# Substitutions in a minibinder against an archaeal universal stress protein

Target, an archaeal universal stress protein: MNILVPLLSGKEDNPEFIKAITTNGKKIILLQIVDKEFLTKTSTAMGEVMQNQALLTKVKKSIQAKKKKVEEITEWGTTIKKILSIAILQKVDKVFLVKQDNQFFGDILKAMKKEKIPYEIIEVKDEEKKEKGFNFLNKLNK

Starting minibinder: NNFTLEQQKEVLKILLKLFSQKEKDKKIVKKLRKEAKDAEDDPEGLFKIIKKLIKLMIKKFDND

All structures and changes in binding described here came from computation, not experiment.

## 1. E10Y and F47V

Once E10Y and F47V were in the sequence, predicted affinity was lower. In the binder's first helix, Glu10 had only grazed the target's Gln53, while in its third, Phe47 had rested against the target's Thr42 and Met46. The variant could not be placed reliably, and neither substitution could be blamed individually.

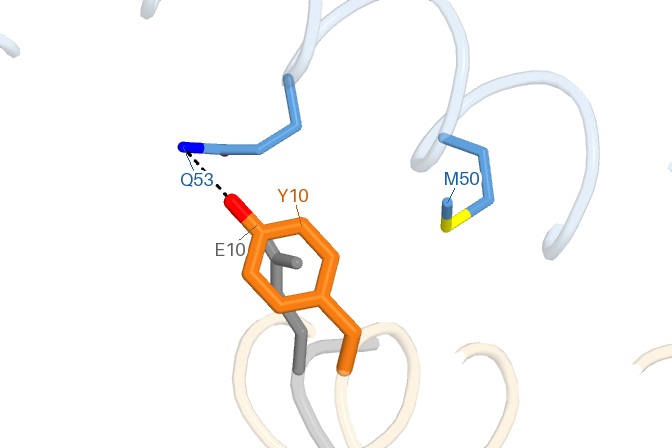
E10Y beside the target's Met50 and Gln53, with the old side chain gray, the new one orange and target residues blue. Each close-up shows one of several predicted models, with close polar atoms joined by dashes; the discussion ignores those that don't recur across predictions.

## 2. Q8T and I54L

With Q8T and I54L engineered into the binder, the target was expected to find it an essentially unchanged partner. Thr8, in the first helix, sat more firmly against the target's Met46 than glutamine had. Leu54, in the third, kept isoleucine's contacts with the target's Leu39 and Thr42 and added Ala45, suggesting that either aliphatic shape fitted. The starting design remained the current lead.

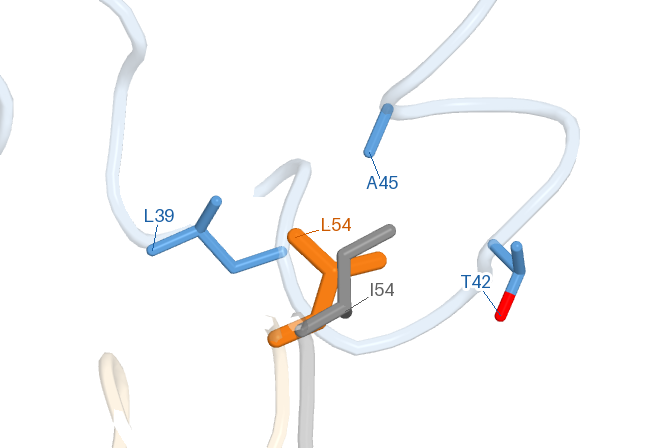
I54L with the target's Leu39, Thr42 and Ala45.

## 3. E10I and L18A

Versus the current lead, the E10I/L18A variant was predicted to bind about equally well. Alanine gave up most of the packing of first-helix Leu18 against the target's Val34, Thr74, Glu75 and Trp76. Possibly in compensation, Ile10 reached the target's Met50, and the binder's Lys17 and Gln21 engaged Thr74. Neither substitution was kept.

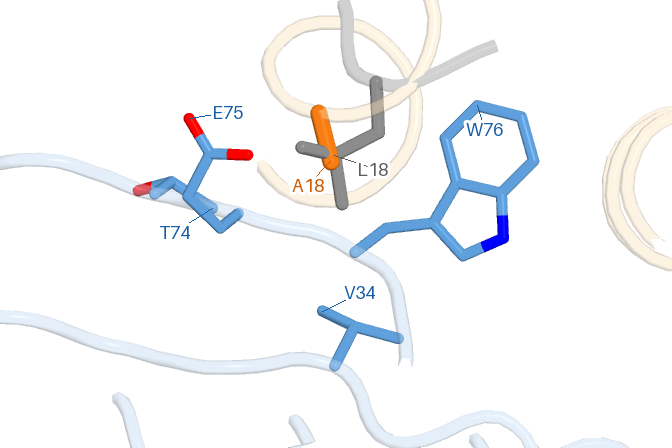
L18A with the target's Val34, Thr74, Glu75 and Trp76.

## 4. F47L

Once F47L alone was present, computed affinity fell, and no dependable binding mode emerged. Leucine is also hydrophobic, so the broad ring of Phe47 probably supplied a fit against the target's Thr42 and Met46 that a smaller, branched side chain could not. The variant was discarded.

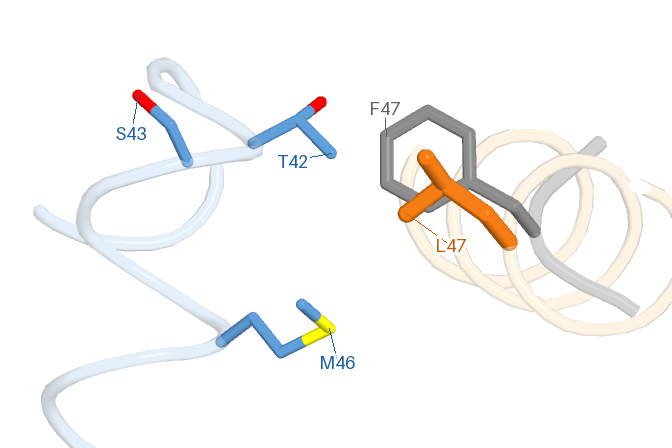
F47L with the target's Thr42, Ser43 and Met46.

## 5. L15V and I54E

With L15V and I54E built in, the target was predicted to find the binder a far looser partner, and the pair was rejected. First-helix Leu15 had merely brushed the target's Val49, whereas Ile54 had lain against Leu39 and Thr42. Burying a carboxylate there would plausibly be costly, but the complex was too uncertain to interpret, and Val15 may have contributed.

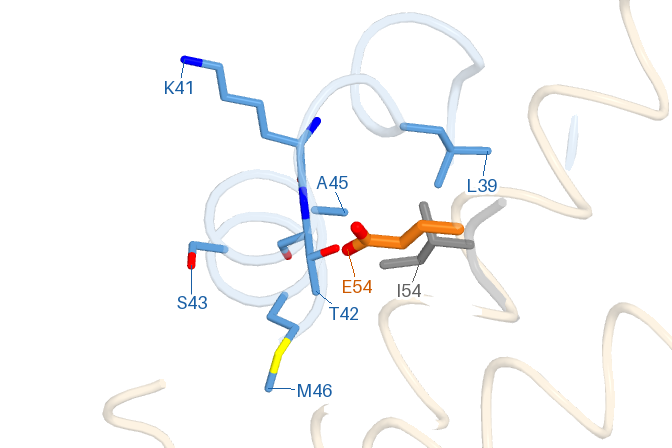
I54E laid onto the earlier design's pose, near the target's Leu39, Thr42 and Ala45.

## 6. L16I and D64A

Compared with the current lead, the L16I/D64A variant was the stronger binder in prediction, and replaced it. Neither position 16, in the first helix, nor position 64, at the C-terminus, touched the target consistently before or after. The binder's Lys22 no longer lay near the target's like-charged Lys82, but the contacts offered no clear explanation.

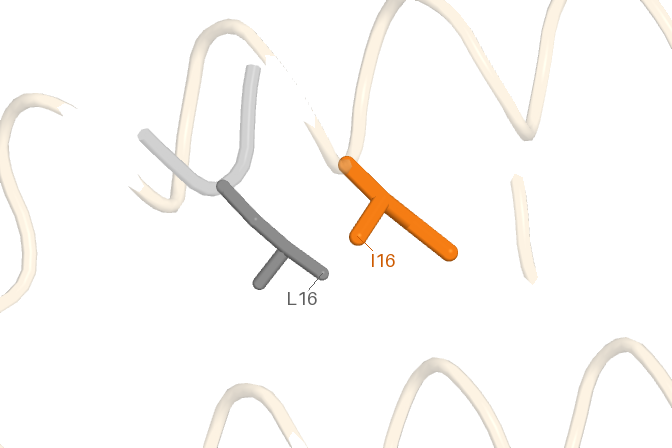
L16I, with no target residue close enough to be drawn.

## 7. F3W and V11L

Once F3W and V11L were introduced, predicted affinity was much lower, and both were dropped. Phe3, in the N-terminal loop, had covered the target's Ser43, Met46, Gly47 and Met50, and first-helix Val11 had shared both methionines. No reliable complex was obtained, perhaps because this patch could not accommodate one or both larger side chains.

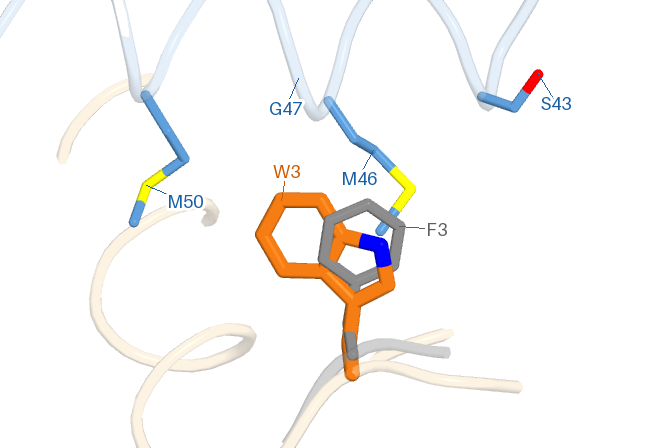
F3W with the target's Ser43, Met46, Gly47 and Met50.

## 8. L15V and F61H

With L15V and F61H engineered in, the target was expected to hold the binder far more loosely. Phe61, in the C-terminal loop, had spread across target residues including Val34, Lys36, Leu39 and Trp76. The more polar histidine made only a backbone hydrogen bond with the target's Lys82, and the binder shifted. Lost packing was a plausible cause, although Val15, still marginal at the interface, had now appeared in two poor variants. Neither was retained.

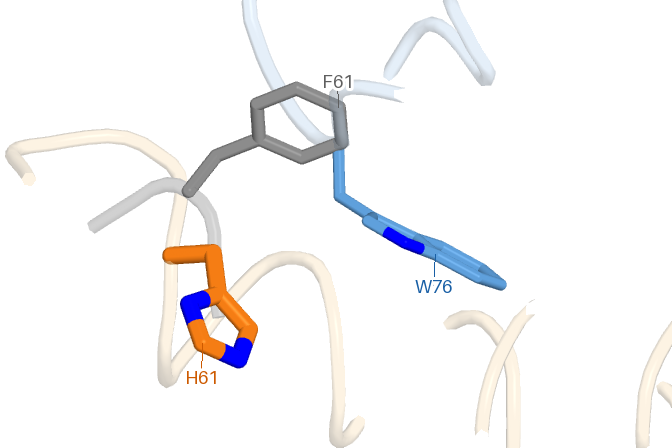
F61H beside the target's Trp76, with the old binder laid onto the new pose.

## 9. F19Y and D62P

Versus the current lead, the F19Y/D62P variant was predicted to bind more strongly, and became the new lead. First-helix position 19 lost its faint contact with the target's Trp76. In the C-terminal loop, Asp62's salt bridge to the target's Lys36 gave way to a backbone hydrogen bond from Pro62, and elsewhere Leu18 gained a backbone hydrogen bond with Trp76. Proline may have stiffened the loop usefully, though its effect was not isolated.

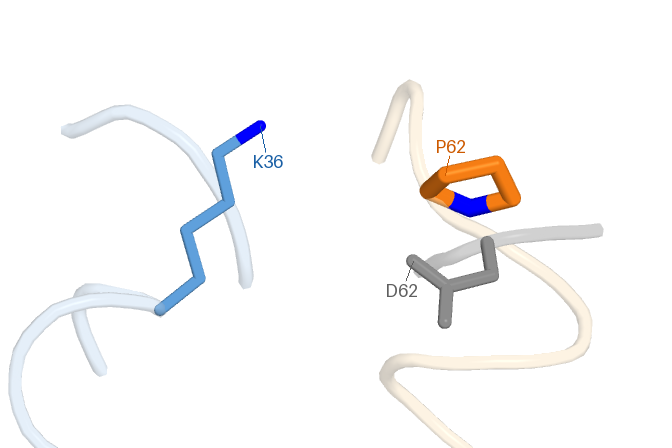
D62P with the target's Lys36.

## 10. L18A and I58H

Once L18A and I58H were in the sequence, computed affinity dropped sharply. Ala18 retained the target's Val34 but lost Thr74, Glu75 and Trp76. In the third helix, His58 kept isoleucine's contact with the target's Leu39, reached Trp76 and hydrogen-bonded to the backbone of Lys36 and Leu39. Since L18A had been tolerated alongside E10I, its cost may have depended on context, or histidine may have been responsible. The lead was unchanged.

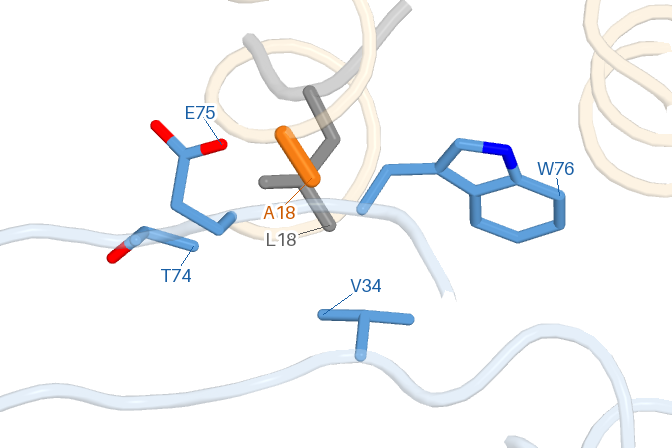
L18A with the target's Val34, Thr74, Glu75 and Trp76.

## 11. I58N and A64V

With I58N and A64V installed, the target was predicted to find the binder much the same partner. Asn58 traded packing on the target's Leu39 for a hydrogen bond to its backbone. Ala64 by now rested on the target's Trp76, and valine extended this contact to Gly77. The backbone bonds involving the binder's Leu18 and Gln21 disappeared, so gains and losses may have cancelled. The pair was not adopted.

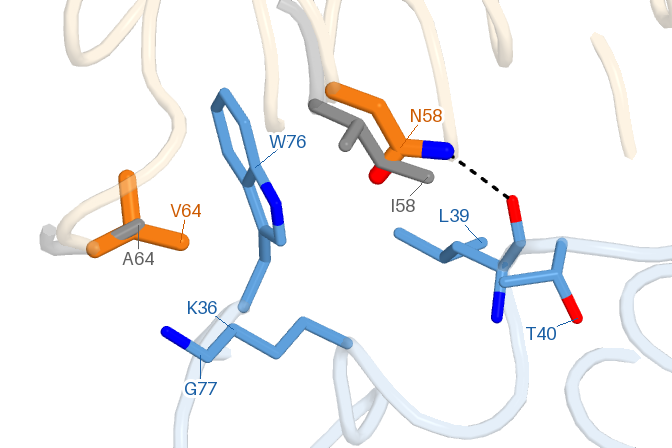
A64V and I58N with the target's Lys36, Leu39, Trp76 and Gly77.

## 12. L15S and F47V

Relative to the current lead, the L15S/F47V variant was expected to bind far more weakly, and was set aside. Its position on the target was unresolved. Every variant lacking the Phe47 ring had fared poorly, but so had every variant shortening Leu15, whose slight target contact suggested a possible role within the binder's own fold.

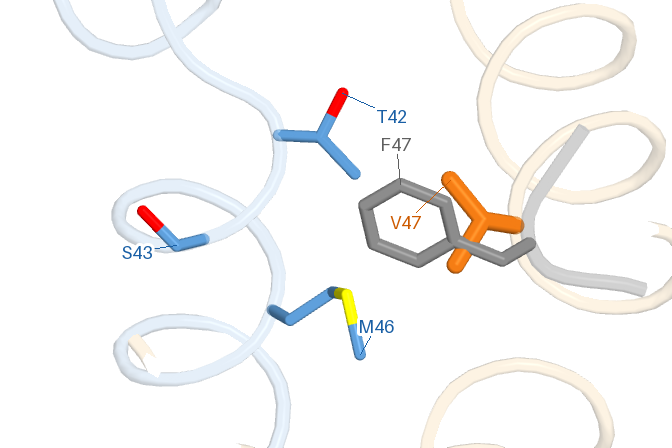
F47V with the target's Thr42, Ser43 and Met46.

## 13. M57F

Once M57F was present, predicted affinity was far lower, so methionine stayed. Both side chains, in the third helix, lay against the target's Trp76, but with phenylalanine Leu18 lost its hold on Trp76 and Gln21 its hydrogen bond to the target's Thr74 backbone. The rigid ring probably crowded a site that flexible methionine could share.

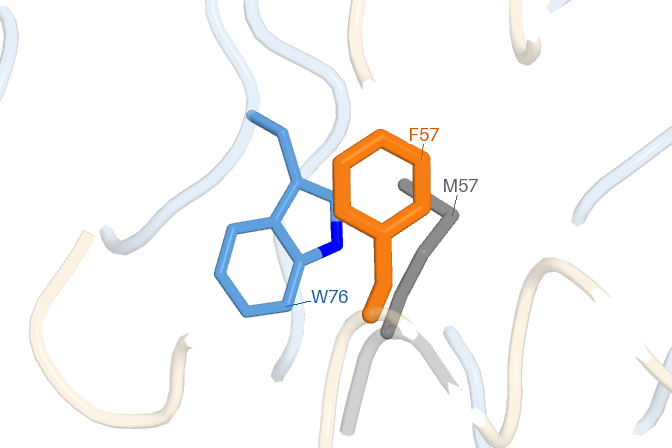
M57F with the target's Trp76.

## 14. L18D and Q21R

With L18D and Q21R engineered in, the target was expected to find the binder a much looser partner. Of leucine's contacts, Asp18 kept only the target's Thr74, and first-helix Arg21 lost glutamine's hydrogen bond to that residue's backbone. A new salt bridge between the binder's Lys22 and the target's Glu75 did not rescue the variant, which was rejected. Aspartate was probably ill suited to the nonpolar surface of Val34 and Trp76.

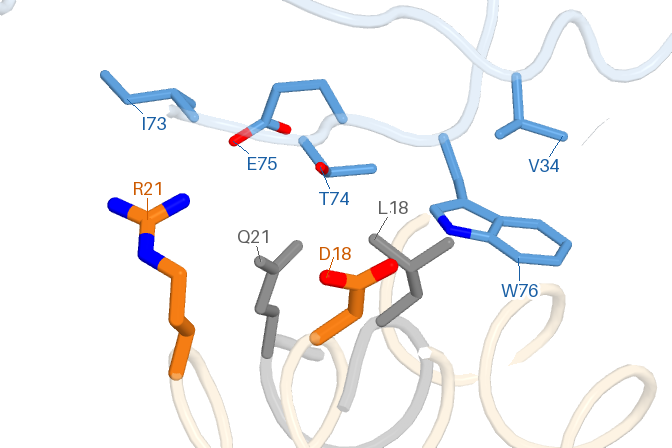
L18D and Q21R with the target's Val34, Ile73, Thr74, Glu75 and Trp76.

## 15. K51R

Versus the current lead, the K51R variant was predicted to be a comparable binder, and was not kept. Third-helix Lys51 scarcely reached the target's Thr42, and arginine lay against it more fully. That additional contact apparently mattered little.

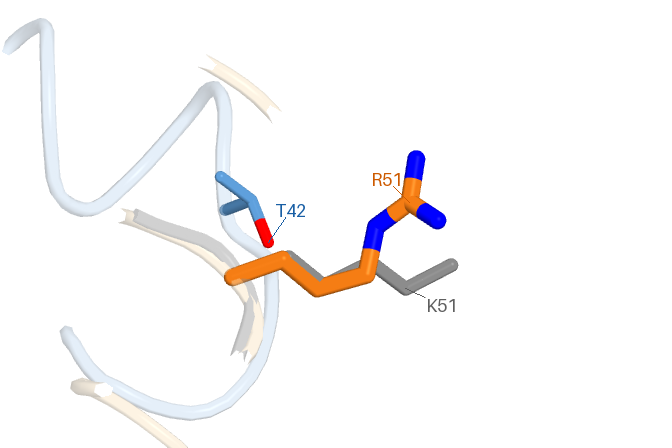
K51R with the target's Thr42.

## 16. K51G

Once K51G was in the sequence, predicted affinity was higher, and the variant became the current lead. Gly51 still only skimmed the target's Thr42, but its neighbors rearranged: Ile50 met Thr42 and Ile54 reached the target's Lys41, while Phe47 and Ile50 left Met46. Although glycine usually destabilizes helices, removing the long side chain may have let this one settle more favorably.

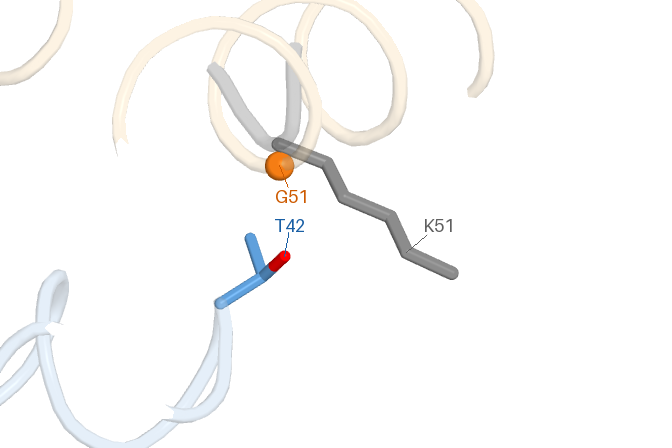
K51G with the target's Thr42.

## 17. Q7E and Q21R

With Q7E and Q21R built in, the target was predicted to find the binder a looser partner, and neither was carried forward. First-helix Glu7 still lay against the target's Met50, and Arg21 preserved the hydrogen bond to the Thr74 backbone. Elsewhere, Leu18 lost its backbone bond with Trp76 and Ile54 its contact with Lys41. The substituted residues' own contacts did not explain the decline.

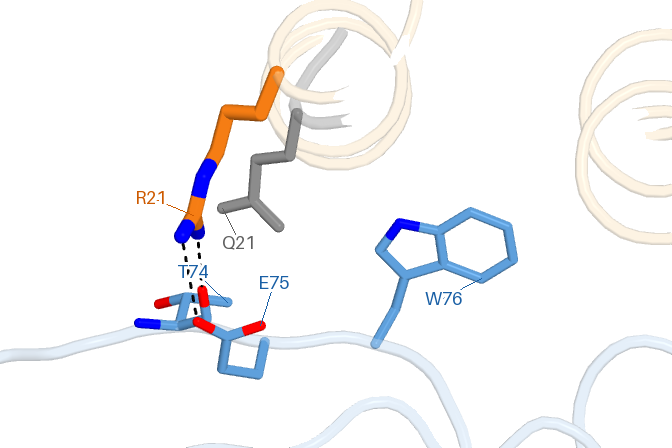
Q21R with the target's Thr74, Glu75 and Trp76.

## 18. I58H

Against the current lead, the I58H variant was the weaker binder in prediction, and was discarded. His58 preserved packing on the target's Lys36 and Leu39 and added a hydrogen bond to the Leu39 backbone, while Ile54 lost Lys41. Because the smaller asparagine had been tolerated alongside A64V, the ring's shape was a likelier problem than polarity alone.

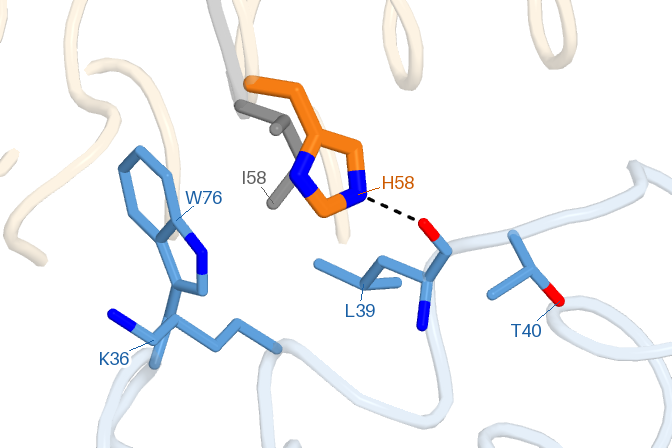
I58H with the target's Lys36, Leu39, Thr40 and Trp76.

## What the predictions favor

The best design came from variant 16 and carried L16I, F19Y, K51G, D62P and D64A. It was predicted to bind far better than the starting design, with a confidently modelled interface.

Final sequence: NNFTLEQQKEVLKILIKLYSQKEKDKKIVKKLRKEAKDAEDDPEGLFKIIGKLIKLMIKKFPNA

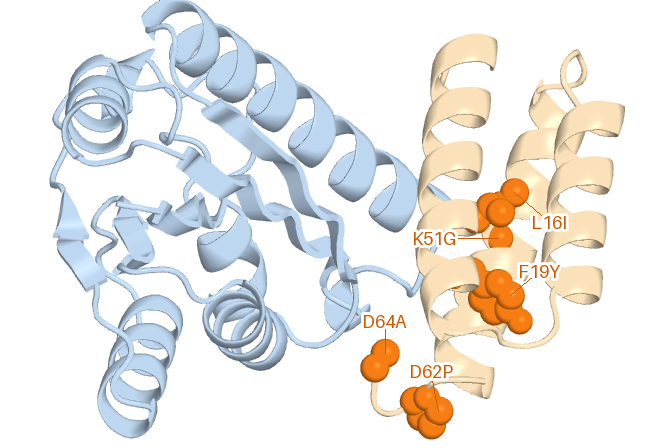
The final complex, with the target pale blue, the binder pale orange and side chains that differ from the start as orange spheres.

The predictions favored closely fitted, mostly nonpolar side chains on two target regions. Along the helical surface from Thr42 to Gln53, these were the binder's Phe3, Val11, Ile14 and Ile50, an aromatic ring at position 47, and isoleucine or leucine at 54, which also reached Leu39. Around the target's Trp76, they were Leu18, flexible Met57 and Phe61, supported by Gln21's bond to the Thr74 backbone and Ile58 against Lys36 and Leu39. Glycine was preferred at 51, and Pro62 and Ala64, each introduced with another substitution, formed backbone bonds with the target's Lys36 and Thr78.

The clearest changes to avoid, each tested alone, were leucine at 47, phenylalanine at 57 and histidine at 58. Paired substitutions also cautioned against acidic residues at 18 or 54, enlarging 3 and 11 together, shortening Leu15 and placing histidine at 61. Added hydrogen bonds or salt bridges did not reliably improve predicted binding.